Client: The target is small ribosomal subunit protein bS6 from the Patescibacteria group.

Target sequence: MKENKIKYQIVVVLDPKVEKKEVFIDKIGDFIDGMGAKVAKKENLGTKELAYEIKENNKADFWILNVESEKNLKFNDFNVFLNREVNVIRYLILK

Starting minibinder: SEEERETLELKNSIFRFLLSLGPGLSTKIIDAINNNILSKIKDKKMAREILAYVRKKIQEVKDEKERRKMLAMVEKAMEKLEAQ

A model of the two together, with the target as the first chain:
Amino acid sequence: MKENKIKYQIVVVLDPKVEKKEVFIDKIGDFIDGMGAKVAKKENLGTKELAYEIKENNKADFWILNVESEKNLKFNDFNVFLNREVNVIRYLILK
Amino acid sequence: SEEERETLELKNSIFRFLLSLGPGLSTKIIDAINNNILSKIKDKKMAREILAYVRKKIQEVKDEKERRKMLAMVEKAMEKLEAQ
Repeated sequence: MKENKIKYQIVVVLDPKVEKKEVFIDKIGDFIDGMGAKVAKKENLGTKELAYEIKENNKADFWILNVESEKNLKFNDFNVFLNREVNVIRYLILK
Repeated sequence: SEEERETLELKNSIFRFLLSLGPGLSTKIIDAINNNILSKIKDKKMAREILAYVRKKIQEVKDEKERRKMLAMVEKAMEKLEAQ
């Protein structure tokens, strides 16, 4: 039986000053659960330099989330959610 | 077409992301981007353009060992692209 799961990878770039980064990443995971999908794996890639200063930071904490869904996701609400989060410097959604 | 628009939006998203985050690249991120390019972008010219930009931004990574690994990954992705 072939898998019907659709896989996404979401790179999330956080303000390095966030104290409980995993708790915040779990908040993002909860939103994804509400979309009808599941975070299969989350990885902290560490704090890394930026090419230029963004939101007064020259470094950021990089995460990658592996997301699985049985159906195509619409990211409109997710984009609104992340764009409102002051702790999120950048993100990239890959399918 | 809708597919062409979605492909251009993906390209633009990758370019905007890489513009600011070149020094912060890692093998995990490069793998994710390369696989997404190879699977989603049918226009070989556009895929080559995006991979070339990935290669360019990898040069901003200061750690030589990590930079070499990432460059090798991009070259392998280029080879896979031309074989499609």

Consultant: All structures and outcomes here are computed predictions, with no binding measured.

Client: The first step is I33Y. Ile33, in the binder's second helix, rests against target Leu92. What happens?

Consultant: The variant is predicted to bind far worse, and it cannot be placed reliably on the target. Tyrosine is probably too bulky for this hydrophobic contact.

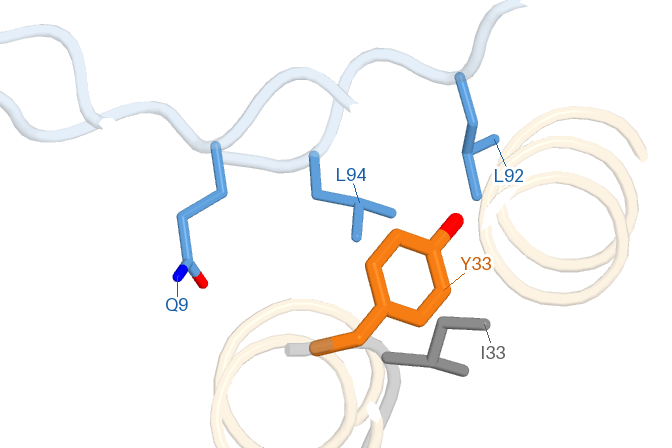
I33Y overlaid on the earlier pose, with the old side chain gray, the new one orange, and target Gln9, Leu92 and Leu94 blue. Dashes in these pictures mark polar contacts in a single prediction; the text goes by what most predictions agree on, which may be fewer bonds.

Client: What about S26Y? Ser26 sits in a binder loop and grazes target Leu45 and Lys48.

Consultant: It ranks far worse than the start. The binder adopts a different pose, where Tyr26 finds no lasting partner. The original arrangement may lack room for the ring.

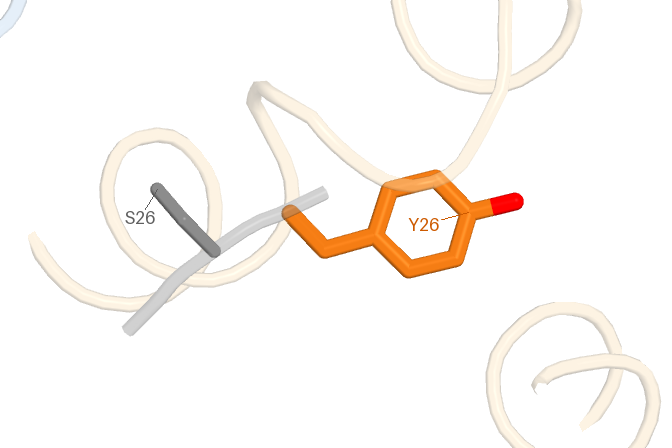
S26Y, with the old binder overlaid on the new pose and no target residue near enough to draw.

Client: And A32Y with K62H? Ala32, in the second helix, touches target Gln9, while the binder's loop residue Lys62 forms a salt bridge with target Glu49.

Consultant: Computed binding goes down sharply from the start, leaving no dependable pose. Crowding at position 32 or loss of the charge pair could be responsible; this step cannot separate them.

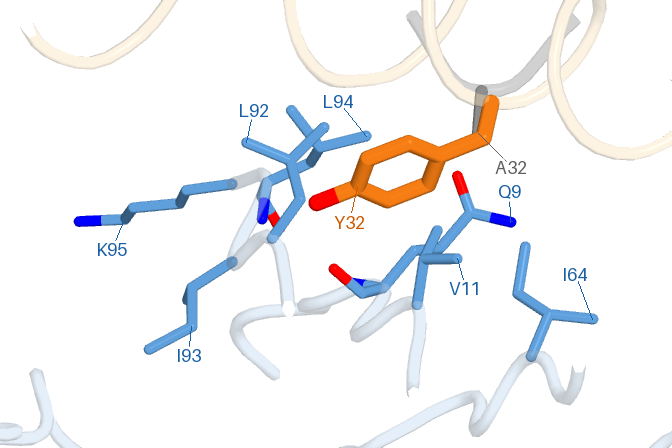
A32Y overlaid on the earlier pose, near target Gln9, Val11, Ile64 and Leu92.

Client: Gly22, near the end of the binder's first helix, only brushes target Ala51. How does G22I fare?

Consultant: It scores far below the start, and its placement is uncertain. Glycine allows tight turns and close approaches, which a branched side chain may prevent.

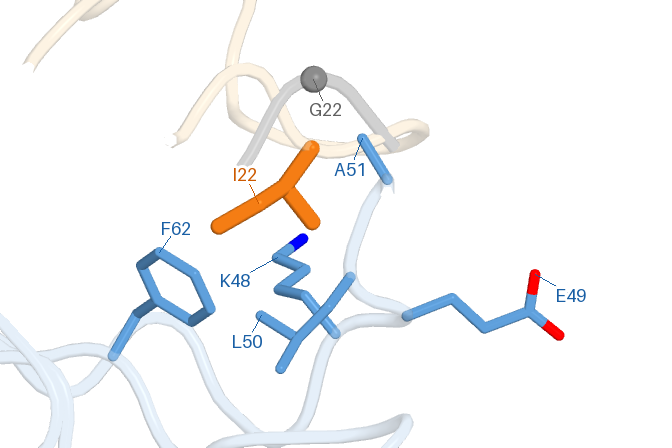
G22I beside target Lys48, Glu49, Leu50, Ala51 and Phe62.

Client: What does S26F do to the loop serine at the edge of target Leu45 and Lys48?

Consultant: Predicted binding is greatly reduced relative to the start, and no clear pose emerges. Phenylalanine lacks tyrosine's hydroxyl, so that group is unlikely to be the trouble with S26Y.

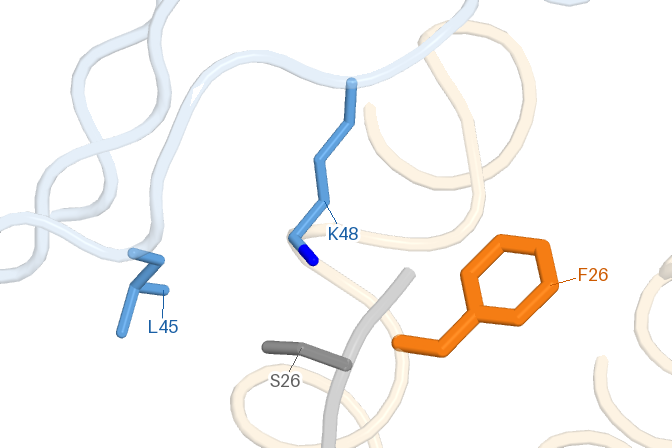
S26F overlaid on the earlier pose, beside target Leu45 and Lys48.

Client: In the first helix, Ser13 hardly reaches target Leu92. What about S13I?

Consultant: It ranks worse than the start. Ile13 does settle against Leu92, and binder Lys40 gains a hydrogen bond to the backbone of target Lys95. These added contacts do not explain the decline.

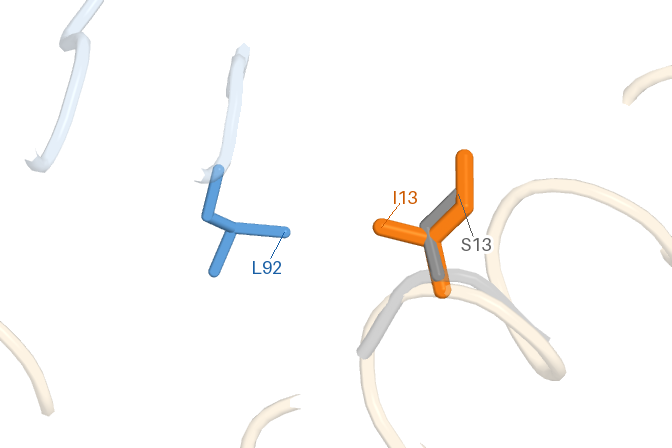
S13I next to target Leu92.

Client: Leu21, in the same helix, lies against target Val13, Phe62 and Arg90. How does L21Y compare?

Consultant: It is predicted to bind worse than the start. Tyr21 keeps those partners and adds target Leu50 and Ile54. Binder Ser20 gains a hydrogen bond to target Tyr52, but binder Phe17 loses target Tyr91. Fitting the larger ring may disturb the neighboring packing.

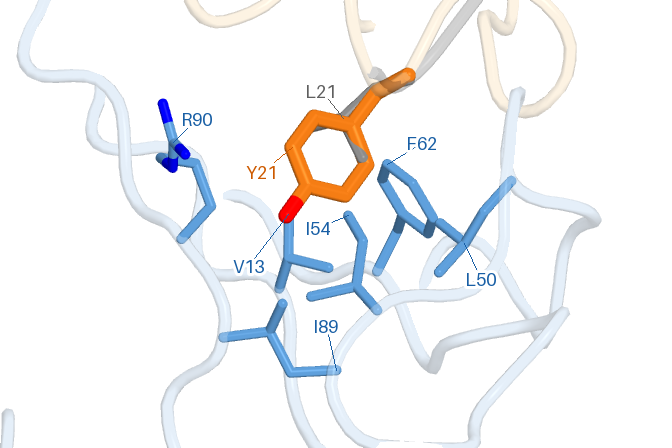
L21Y among target Val13, Leu50, Ile54, Phe62 and Arg90.

Client: And L19Y with A32R? Leu19, in the first helix, skims target Ala51 and Tyr52, and Ala32 meets target Gln9.

Consultant: The pair scores below the start. Tyr19 leans on Tyr52 and Arg32 hydrogen bonds to Gln9, but binder Lys28 loses its packing with target Glu43 and Leu45, while also moving away from the like charge of target Lys41. The lost packing may outweigh the gains, though neither substitution can be singled out.

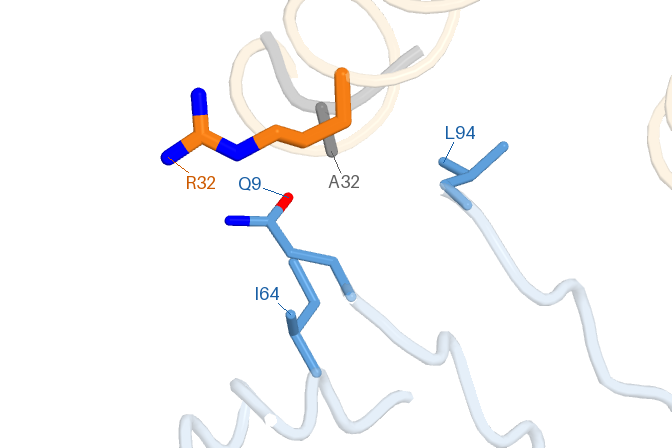
A32R with target Gln9, Ile64 and Leu94.

Client: What about S26I, where the binder's serine lightly touches target Leu45 and Lys48?

Consultant: Against the start, computed binding goes down steeply, with no trustworthy pose. Tyrosine, phenylalanine and isoleucine all fare badly, suggesting that this loop needs a small or polar residue here.

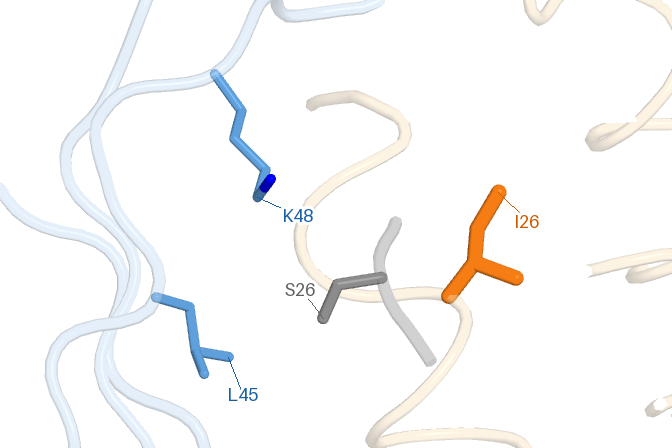
S26I overlaid on the earlier pose, near target Leu45 and Lys48.

Client: G22D puts aspartate in place of the glycine just touching target Ala51. What follows?

Consultant: It ranks far worse, so the start remains the best design so far. The binder has no convincing placement. Since a charged and a hydrophobic replacement both suffer, glycine's size or backbone freedom probably matters.

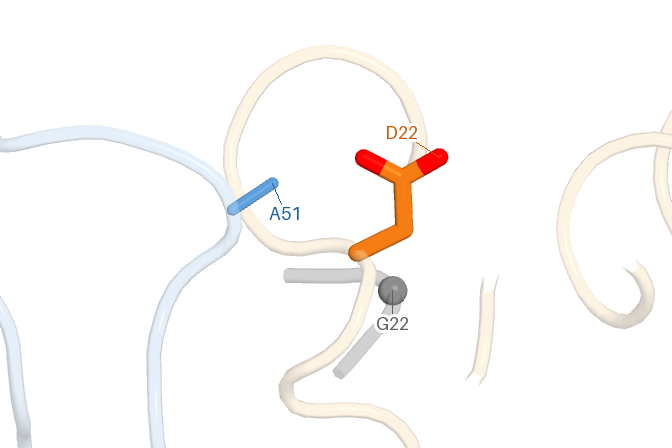
G22D beside target Ala51.

Client: Asn36, in the second helix, contacts target Leu94 and hydrogen bonds to the backbone of target Lys95. What does N36S do?

Consultant: Predicted binding is greatly improved, and this becomes the best design so far. Ser36 makes the same contacts, so they alone do not explain the gain. A shorter side chain may let the helix sit more comfortably while keeping the hydrogen bond.

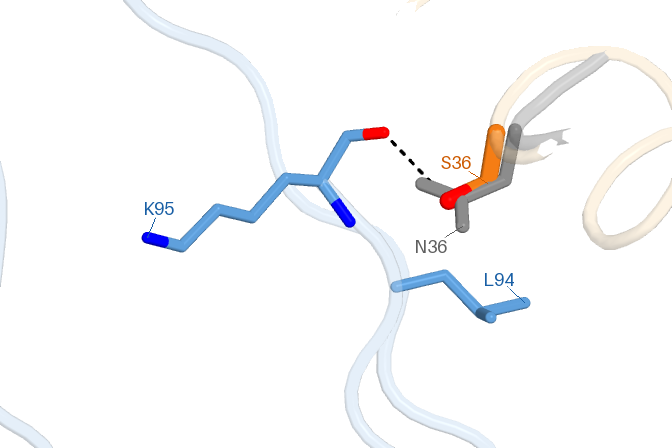
N36S with target Leu94 and Lys95.

Client: With N36S carried forward, what about L21A and K40E? Leu21 now touches target Val13, Leu50, Phe62 and Arg90, and Lys40, in the second helix, lies against target Lys95.

Consultant: This variant is predicted to bind better, so both substitutions join the best design so far. Ala21 retains only Phe62, and Glu40 still touches Lys95. A negative charge may suit that lysine, or alanine may ease crowding, but neither effect is isolated.

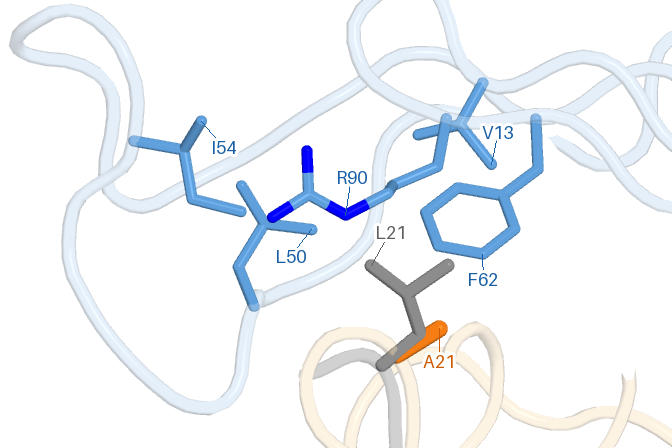
L21A among target Val13, Leu50, Ile54, Phe62 and Arg90.

Client: On that background, how does L19F do? Binder Leu19 makes only glancing contact with target Ala51 and Tyr52.

Consultant: Predicted binding is essentially unchanged, and the substitution is not kept. Phe19 rests against Tyr52, but this aromatic contact seems to add little.

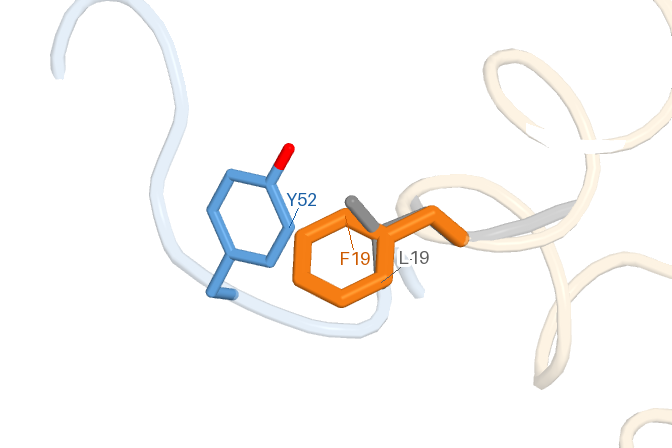
L19F next to target Tyr52.

Client: What about I33T with S36Q? Binder Ile33 covers target Leu92 and Leu94, while Ser36 touches Leu94 and bonds to the target backbone at Lys95.

Consultant: Together they score far below the best design so far. Gln36 keeps the hydrogen bond and packs against Leu94 and Lys95, but Thr33 scarcely reaches either leucine. Binder Ile14, Lys28 and Glu40 also lose their packing with target Leu94, Leu45 and Lys95, respectively. Less hydrophobic surface at 33, more bulk at 36, or both may loosen the interface.

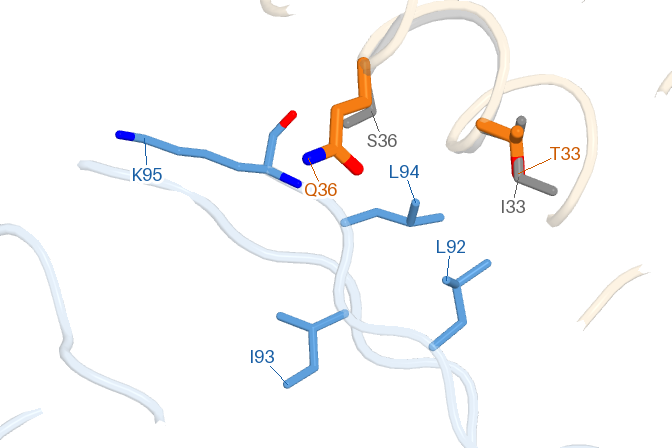
S36Q and I33T beside target Leu92, Ile93, Leu94 and Lys95.

Client: Gly24, at the end of the first helix, makes a hydrogen bond between its backbone and that of target Glu49. What happens with G24H?

Consultant: It ranks far worse than the best design so far. His24 touches target Lys48 and Glu49 and makes a backbone hydrogen bond to Lys48, while binder Gly22 takes over the pairing with Glu49. Binder Phe17 trades target Val13 for Phe62, binder Ala21 loses Phe62, and binder Pro23 loses target Leu50. The added side chain appears to push this segment out of register.

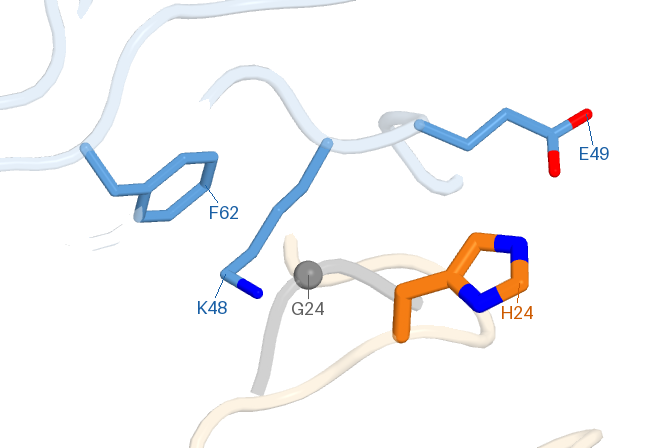
G24H with target Lys48, Glu49 and Phe62.

Client: And S36A with E40R? Binder Ser36 contacts target Leu94 and bonds to the backbone of target Lys95, a residue that binder Glu40 also touches.

Consultant: The pair ranks about level with the best design so far and is not kept. Ala36 holds on to Leu94 but loses the hydrogen bond. Arg40 bonds to the backbones of target Lys7 and Lys95, and binder Leu10 gains contact with Leu94. Neither the serine hydroxyl nor the negative charge seems indispensable, although gains and losses could be canceling.

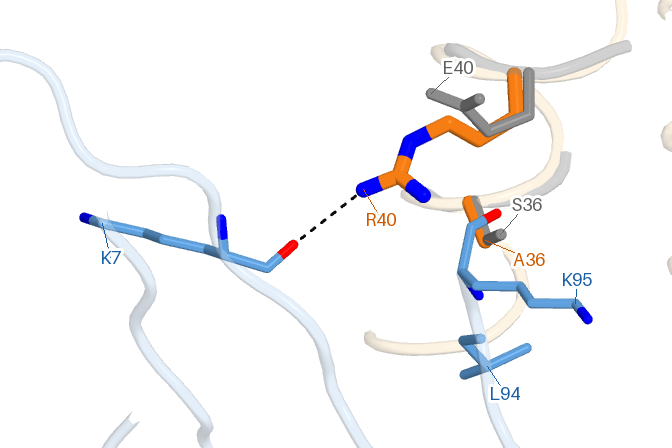
E40R and S36A near target Lys7, Leu94 and Lys95.

Client: Which design is best overall?

Consultant: The one carrying L21A, N36S and K40E, which is predicted to bind far better than the start, in a confidently modelled complex.

Its sequence: SEEERETLELKNSIFRFLLSAGPGLSTKIIDAINNSILSEIKDKKMAREILAYVRKKIQEVKDEKERRKMLAMVEKAMEKLEAQ

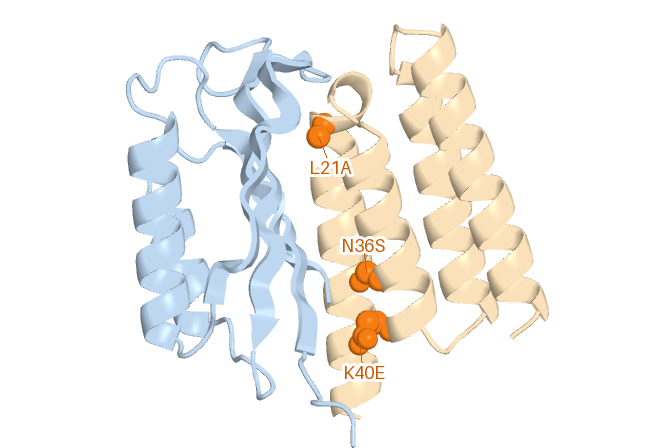
The whole final complex, with the target pale blue, the binder pale orange, and the L21A, N36S and K40E side chains as orange spheres.

Client: What does this target want from a binder?

Consultant: The predictions favor hydrophobic side chains against the target's strands. Binder Phe17 covers target Val11, Val13 and Leu92, binder Ile29 meets target Val11, Leu45 and Phe62, and binder Ile33 lies on target Leu92 and Leu94. Of these, only Ile33 is varied, and a medium-sized aliphatic residue looks best there.

Beside that patch, binder Ser20 and Gly24 pair with the target backbone at Ala51 and Glu49, with binder Pro23 packed between them. This segment favors glycine at 22 and 24, and serine over bulky hydrophobic residues at 26. Binder Lys28 and Lys62 add salt bridges to target Glu43 and Glu49, though their value is not isolated.

The clearest predicted gain comes from a small residue, serine, at binder position 36. Alanine suits 21 and 32, on evidence drawn mostly from paired substitutions, and 40 appears to accept either charge. Avoid adding bulk merely to reach more of the target: at 13, 19 and 21, larger side chains add contacts without improving predicted binding.